The target is cytochrome b5 from Clostridium.

Target sequence: MPTEFTINELQKYNGRNGMAALVAINGTVYDVADVKAWQNGVHFGVMAGKDVTKAFLNCHSENKDKILSNLRVVGTLID

Starting antibody Fv, numbered sequentially along each chain: VH: QVQLQESGPGLVKPSETLSLTCSISGVSINGRYWSWIRQSPGKGLEWIGYIFHASITNYNPSLKSRLTISVDTSKNQFSLKITSVTAADTAVYYCASSGRSLRGGLDYWGQGTPVTVSS VL: EIVLTQSPATLSVSPGGRASLSCRASQSVGNFLSWYQQKPGQAPRLVIYGADKRGTDISPRFSGSRSGTDFNLTISRMQSGDFAVYFCQQASELQETFGQGTKLEIK

The two are predicted to dock like this:
């Protein structure tokens, strides 16, 4: 597998049926198995397998850079 | 307990394919990052690449064109192939693993297997 | 490519002493920095992950710290088993890299 994900490929990584929980934020794909790393009440398990850029940017957290610095990059989103 | 063990030929001829297998016991292969690392006197420790969740691979760009990492979940093993080897590929090869919360820290390692590329 | 520069190349410390090892990253790596101990003929052993968190069964004499792109490993009350080579490693981007190592030897 290359490090690039389409939206359809990303959707498979929804944290269910033994699949890893991944999300995309601003074109970068992250491993979010530990949902406690997502602050302000947004739960990655609910949003896994999606581009969550809008939800992330609409979050009132002033620690966006800190949140991203604790998420492991595993790839990039391509359309 | 978790154990990782490398296996494969210790001697490979130039231009041929280096092929190694890491056997895993004590933990499921799905849910961890599975990495190959090599070490030589000239280059120190060098990250080769990993496979995550049996399908997501990331490779060292300098090796990417010659490199395949794959998983056999039925045997709880993952493997490394490097094609067209040269003397620069002579090293001790380690398989290693990181949990998803360890920030890339490799908490399990095999014992290492020396591979020499020589005529 | 993120380059990790370790200093010093060799550090001599008396038993019972204190060692401080440095690792500087060429760009930000966040908290995706780990430290390993390696003894001759053995695989590396995880000592610190996430910049400052001890690995499993690692003595509290080992501590890690971060200031920006500068990382330190401190070992207090040096014991015979602590003399080894130490490597830092980053996994903040898709390509991972290791530092060149610091040899910690008995003075």
């Amino acid at each position: 597998m290359p490090t690039e994900f389409t939206i359809n490929e990303l959707q498979k990584y929804n944290g269910r049926n033994g699949m890893a929980a991944l999300v995309a934020i601003n074109g970068t794909v992250y491993d979010v198995a530990d949902v406690k790393a997502w602050q302000n009440g947004v739960h990655f398990g609910v949003m896994a397998g999606k581009d969550v850029t809008k939800a992330f940017l609409n979050c009132h957290s002033e620690n966006k850079d800190k949140i991203l610095s604790n998420l492991r990059v595993v790839g990039t989103l391509i359309d | 307990q978790v154990q990782l063990q490398e296996s494969g030929p210790g001697l490979v001829k130039p231009s041929e394919t280096l092929s190694l297998t890491c056997s895993i016991s004590g933990v499921s292969i799905n849910g961890r990052y599975w990495s190959w690392i090599r070490q030589s006197p000239g280059k120190g420790l060098e990250w080769i690449g990993y496979i995550f969740h049996a399908s997501i691979t990331n490779y060292n760009p300098s090796l990417k064109s010659r490199l395949t990492i794959s998983v056999d979940t039925s045997k709880n093993q993952f493997s490394l192939k490097i094609t067209s080897v040269t003397a620069a590929d002579t090293a001790v090869y380690y398989c290693a693993s990181s949990g998803r919360s360890l920030r890339g820290g490799l908490d399990y390692w095999g014992q290492g297997t020396p591979v020499t590329v020589s005529s | 490519e993120i380059v990790l520069t370790q200093s010093p190349a060799t550090l001599s410390v008396s038993p019972g002493g204190r060692a401080s090892l440095s690792c500087r990253a060429s760009q930000s790596v966040g908290n995706f920095l780990s430290w390993y101990q390696q003894k001759p003929g053995q695989a590396p052993r995880l000592v610190i992950y996430g910049a400052d968190k001890r690995g499993t069964d690692i003595s509290p004499r080992f501590s890690g710290s971060r200031s920006g792109t500068d990382f330190n490993l401190t070992i207090s009350r040096m014991q015979s088993g602590d003399f080894a080579v130490y490597f830092c490693q980053q996994a903040s981007e898709l390509q991972e890299t290791f530092g060149q190592g610091t040899k910690l030897e008995i003075k």

All structures and binding outcomes here are computed predictions, not measurements.

## Trial 1

Is the predicted effect on affinity of heavy-chain tryptophan in place of Ser55, serine in place of Asn58 and glutamate in place of Ser98 positive, negative or null?

Roughly null, so the starting antibody remains the working design. Trp55 keeps the hydrogen bond to target Tyr13 and adds packing against target Thr3, Phe5 and Tyr13, while Glu98 forms a salt bridge with target Arg72. Ser58, however, loses the bond to the target Val74 backbone. Gains and loss may cancel.

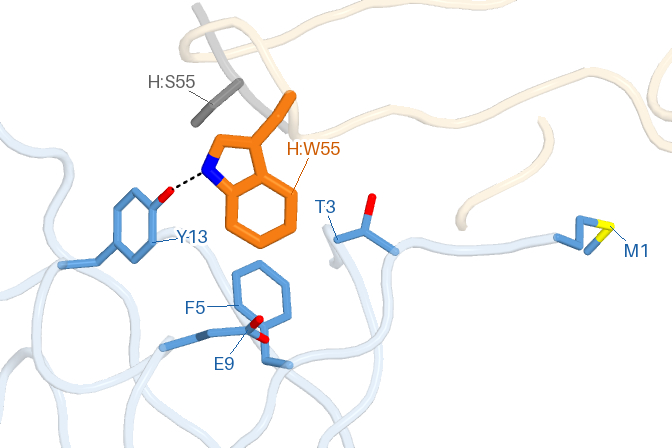
Heavy-chain tryptophan (orange) in place of Ser55 (gray), with target Thr3, Phe5 and Tyr13 (blue). Throughout, dashed lines are the polar contacts of just the one model drawn; the description keeps to bonds found in a majority of the models.

## Trial 2

With heavy-chain asparagine in place of Thr57, arginine in place of Ser101 and glutamine in place of Gly104, how well should the antibody bind?

Probably far less well, and all three are discarded. Before and after, these positions at most graze the target, so the contacts do not explain the drop.

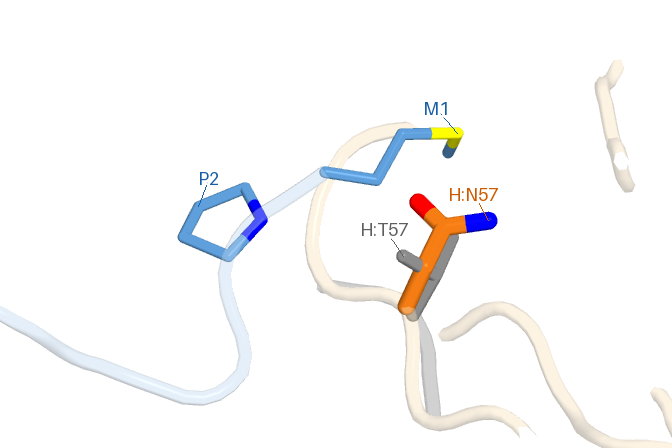
Heavy-chain asparagine in place of Thr57, with target Met1 and Pro2.

## Trial 3

With glutamine in place of light-chain Ser92, is binding predicted to be more or less avid?

More avid, and Gln92 joins the working design. Serine only brushes target Val73. Glutamine hydrogen-bonds to the backbone of target Leu68 and Leu71, rests against target Ser69, and bonds backbone to backbone with target Val73. Light-chain Ser28, Gly30 and Ala91 also gain hydrogen bonds. The longer amide side chain seems to reach backbone groups that serine cannot.

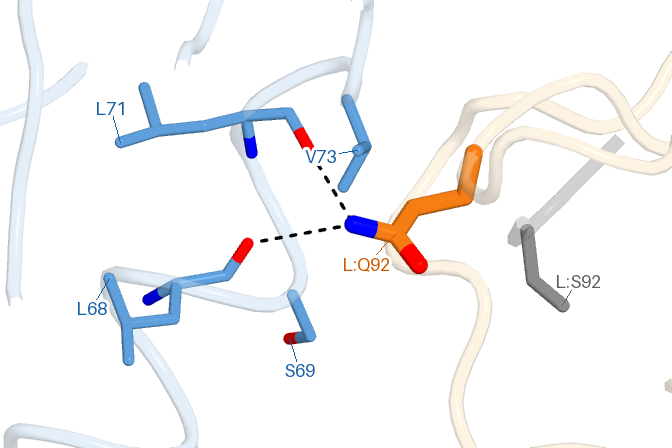
Glutamine in place of light-chain Ser92, with target Leu68, Ser69, Leu71 and Val73.

## Trial 4

In the model, does alanine in place of light-chain Leu94 tighten or loosen the complex?

It tightens the complex and is kept. Alanine still packs against target Pro2 and Val73 but gives up target Val74. Heavy-chain Lys64 gains a bond to the target Met1 backbone, while three polar contacts elsewhere disappear. The contacts give no clear reason for the gain, though leucine may crowd this spot.

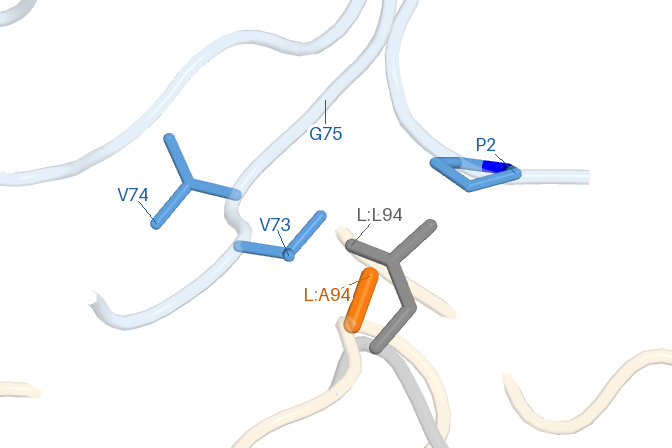
Alanine in place of light-chain Leu94, with target Pro2, Val73 and Val74.

## Trial 5

With arginine in place of light-chain Glu96, would predicted binding suffer?

Yes, severely, so Glu96 stays. The glutamate forms a salt bridge with target Arg72, whereas the variant cannot be placed on the target with confidence. Reversing the charge presumably turns attraction into repulsion.

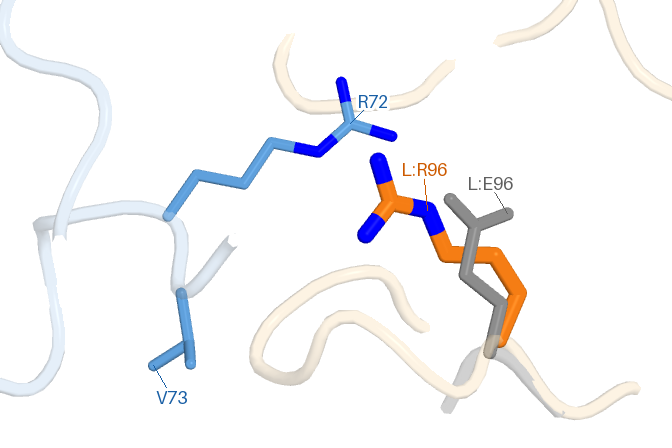
Arginine in place of light-chain Glu96, overlaid on the working design's pose, with target Arg72 and Val73.

## Trial 6

Does tyrosine in place of heavy-chain Ile56 have a positive, negative or null effect on predicted affinity?

Strongly negative, and it is dropped. Isoleucine lies against the rings of target Phe5 and Tyr13; with tyrosine, no reliable binding arrangement emerges. A flat, hydroxyl-tipped ring may fit this patch less well than a compact, branched hydrocarbon.

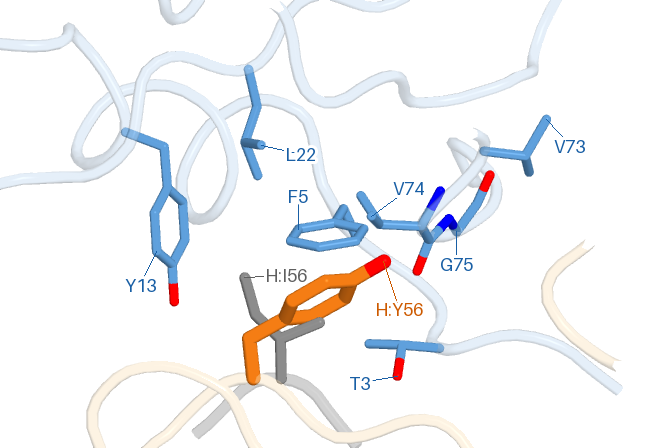
Tyrosine in place of heavy-chain Ile56, overlaid on the working design's pose, with target Phe5, Tyr13 and Leu22.

## Trial 7

With glutamine in place of heavy-chain Arg103, how well is the antibody expected to bind?

Probably about as well as before, and the working design keeps arginine. Arg103 hydrogen-bonds to the backbone of target Asn70, while glutamine makes no lasting contact. That bond apparently contributes little.

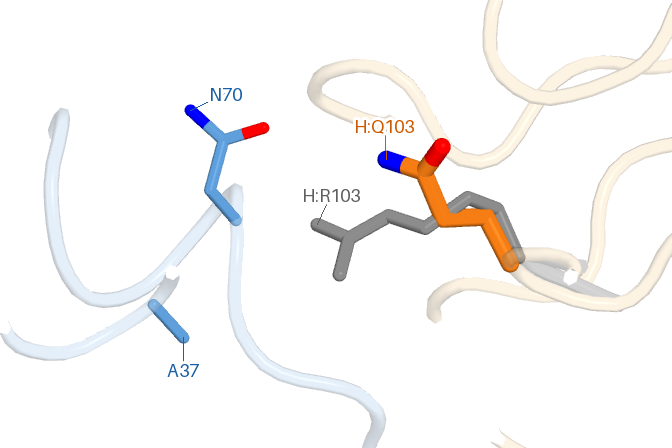
Glutamine in place of heavy-chain Arg103, with target Ala37 and Asn70.

## Trial 8

With asparagine in place of heavy-chain Phe52, does the modelled antibody bind more or less avidly?

Much less avidly, it seems, so Phe52 remains. Its ring covers target Ala20 and Asp31, and the variant's position on the target is uncertain. A small polar amide is probably a poor stand-in for that nonpolar bulk.

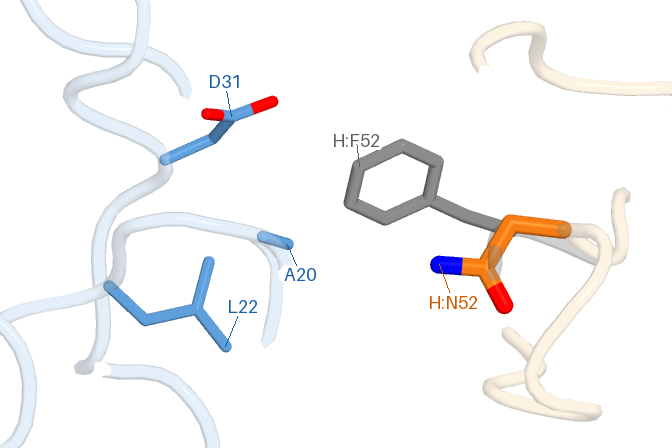
Asparagine in place of heavy-chain Phe52, overlaid on the working design's pose, with target Ala20, Leu22 and Asp31.

## Trial 9

Do leucine in place of heavy-chain Ile56, tryptophan in place of heavy-chain Asn58 and tyrosine in place of light-chain Ala94 tighten or loosen the modelled complex?

They loosen it greatly, and none is kept. No trustworthy arrangement is found. The substitutions reshape the residue facing target Phe5 and Tyr13, remove the amide at a position bonded to target Thr3 and Val74, and add bulk beside target Pro2 and Val73. Crowding is plausible, but no single change can be blamed.

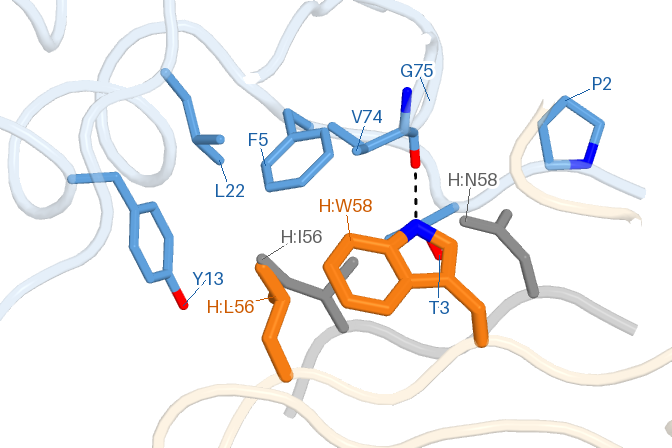
Heavy-chain leucine in place of Ile56 and tryptophan in place of Asn58, with target Thr3, Phe5, Tyr13 and Val74.

## Trial 10

Would glutamate in place of light-chain Gly30 hurt predicted binding?

Yes, badly, so glycine stays. Gly30 only skims target Ser69 and Asn70. Glutamate presses against that serine, but light-chain Ala91 and Gln92 lose their bonds to target Arg72 and Leu68, respectively, and heavy-chain Phe52 leaves target Asp31. The added side chain may push the partners out of alignment.

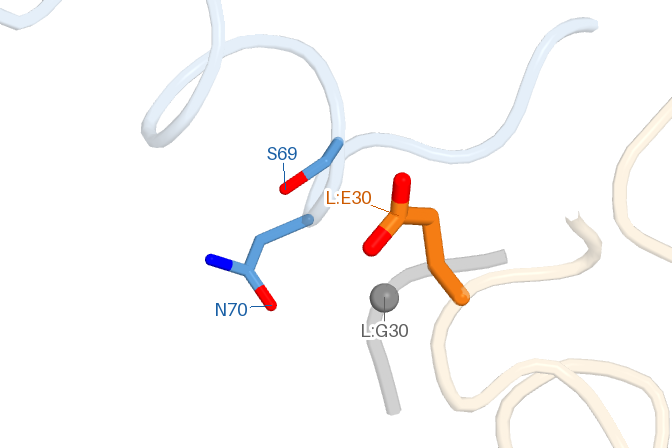
Glutamate in place of light-chain Gly30, with target Ser69 and Asn70.

## Trial 11

Is the computed effect on affinity of glutamine in place of heavy-chain His53, valine in place of heavy-chain Thr57 and glutamine in place of light-chain Glu93 positive, negative or null?

Positive, and all three enter the working design. Gln53 packs against target Tyr13, Met19 and Ala20 as histidine does, keeping the bond to the target Ala20 backbone but losing that to target Gly18. Val57 retains a backbone bond to target Thr3, and position 93 still just grazes target Val73. Light-chain Ser28 and Gly30 regain bonds to target Ser69, which may help, but the credit cannot be assigned to one substitution.

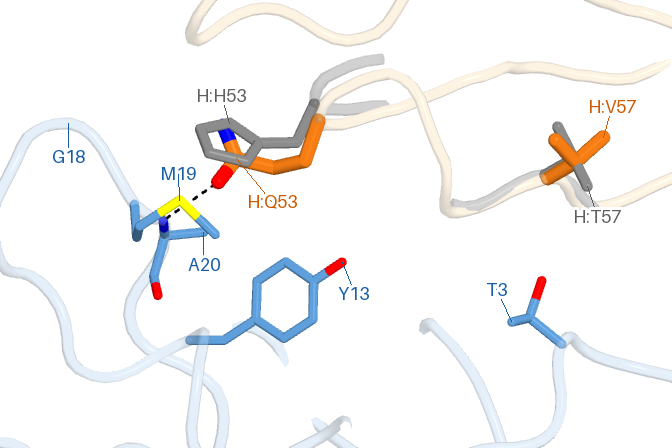
Heavy-chain glutamine in place of His53 and valine in place of Thr57, with target Thr3, Tyr13, Met19 and Ala20.

## Trial 12

With tryptophan in place of heavy-chain Ile56, how well should the antibody bind?

Probably less well, so isoleucine is retained. Tryptophan keeps the packing against target Thr3, Phe5 and Tyr13, reaches target Glu9 and hydrogen-bonds to the tyrosine. Yet heavy-chain Gln53, Ser55 and Lys64 lose contacts with target Met19, Tyr13 and Met1, respectively. The ring seems to gain at its neighbors' expense. Since the smaller tyrosine fares worse still, size alone is not the explanation.

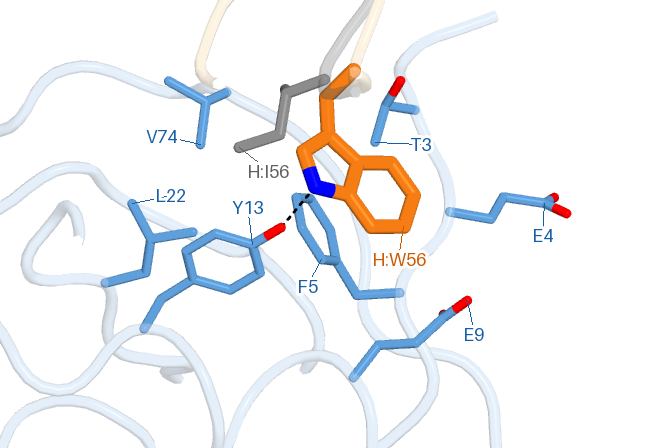
Tryptophan in place of heavy-chain Ile56, with target Thr3, Phe5, Glu9 and Tyr13.

## Trial 13

With leucine in place of both heavy-chain Phe52 and Arg103, and asparagine in place of light-chain Ser28, is predicted binding more or less avid?

Apparently neither, and the working design is unchanged. Leu52 gives up the ring's packing and only brushes target Asp31, while Leu103 loses contacts that were already faint. Asn28 keeps the bond to target Ser69 and adds packing there. Nonpolar leucine may serve at position 52 where asparagine does not, although Asn28 could be masking a cost.

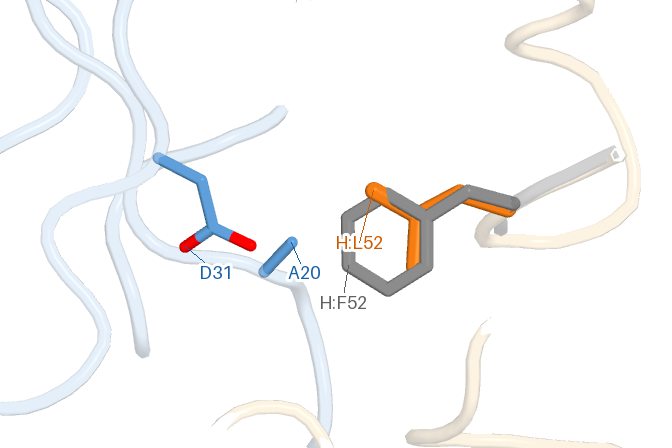
Leucine in place of heavy-chain Phe52, with target Ala20 and Asp31.

## Trial 14

In the model, do asparagine in place of heavy-chain Tyr33, leucine in place of heavy-chain Phe52 and glycine in place of light-chain Ala94 tighten or loosen the complex?

They loosen it sharply and are discarded. Tyr33 hydrogen-bonds to target Asp31 and lies against target Arg72 and Val74, whereas asparagine merely grazes the arginine. Leu52 and Gly94 likewise keep only faint contact, with target Ala20 and Val73, respectively. Because Leu52 is tolerated in Trial 13, suspicion falls on the other two, or on shrinking all three together.

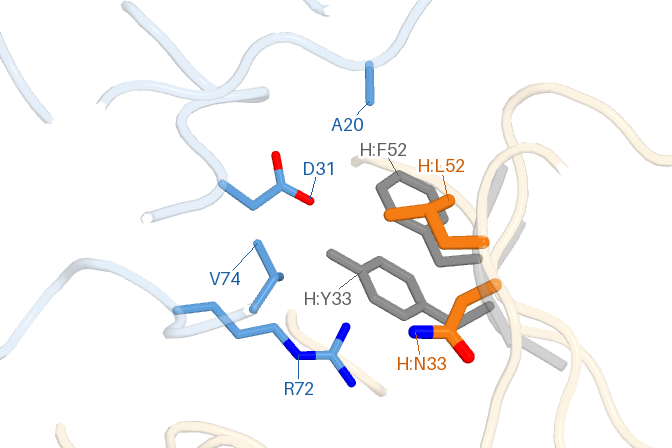
Heavy-chain asparagine in place of Tyr33 and leucine in place of Phe52, with target Ala20, Asp31, Arg72 and Val74.

## Trial 15

With serine in place of heavy-chain Ile56, would binding be expected to suffer?

Yes, and it is not adopted. Serine still meets target Thr3 but no longer reaches target Phe5 or Tyr13. Heavy-chain Ser55 and Asn58 and light-chain Gln92 each lose a hydrogen bond too. Isoleucine's shape probably both fills this patch and steadies the surrounding contacts.

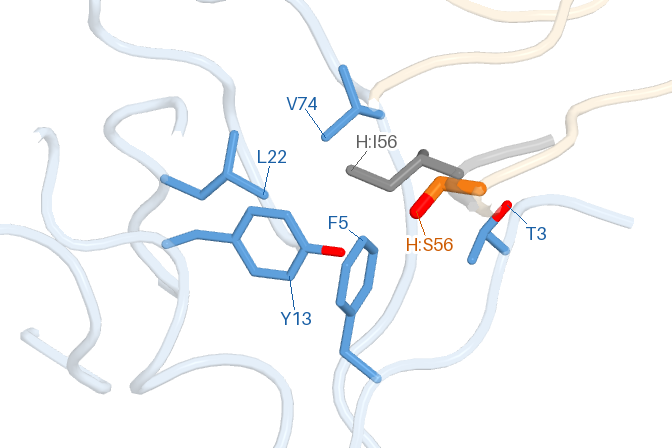
Serine in place of heavy-chain Ile56, with target Thr3, Phe5 and Tyr13.

## What the predictions favor

The best design comes from Trial 11 and is predicted to bind far better than the starting antibody, with a confidently modelled interface. It carries heavy-chain Gln53 and Val57 and light-chain Gln92, Gln93 and Ala94.

Final sequence: VH: QVQLQESGPGLVKPSETLSLTCSISGVSINGRYWSWIRQSPGKGLEWIGYIFQASIVNYNPSLKSRLTISVDTSKNQFSLKITSVTAADTAVYYCASSGRSLRGGLDYWGQGTPVTVSS VL: EIVLTQSPATLSVSPGGRASLSCRASQSVGNFLSWYQQKPGQAPRLVIYGADKRGTDISPRFSGSRSGTDFNLTISRMQSGDFAVYFCQQAQQAQETFGQGTKLEIK

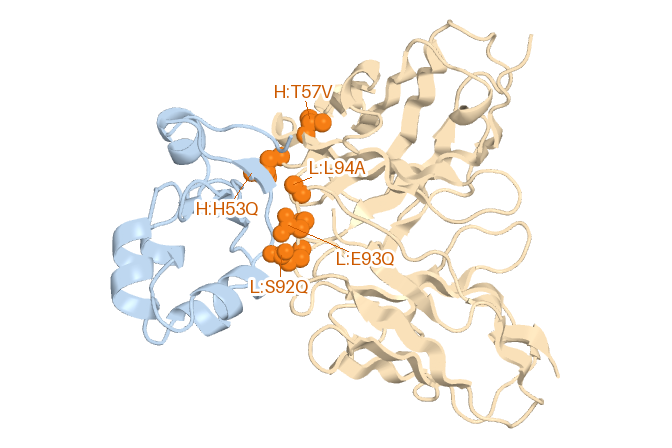
The final complex, with the target pale blue, the antibody pale orange and the changed side chains as orange spheres.

On the light chain, the predictions favor an acid at 96 to pair with target Arg72, glutamine at 92 to bond with the backbone of target Leu68 and Leu71, glycine at 30 beside target Ser69, and a small alanine at 94 against target Pro2 and Val73.

On the heavy chain, they favor isoleucine at 56 against target Phe5 and Tyr13, and nonpolar bulk at 52 over target Ala20 and Asp31. Tyr33, bonded to target Asp31, and Asn58, bonded to target Thr3 and Val74, look worth keeping, though neither is changed alone. Position 103 appears forgiving.

The predictions argue against positive charge facing target Arg72, glutamate at light-chain 30, a small polar residue at heavy-chain 52 or 56, and an aromatic ring at heavy-chain 56. Extra contacts seem to bring little when they cost the hydrogen bonds around them.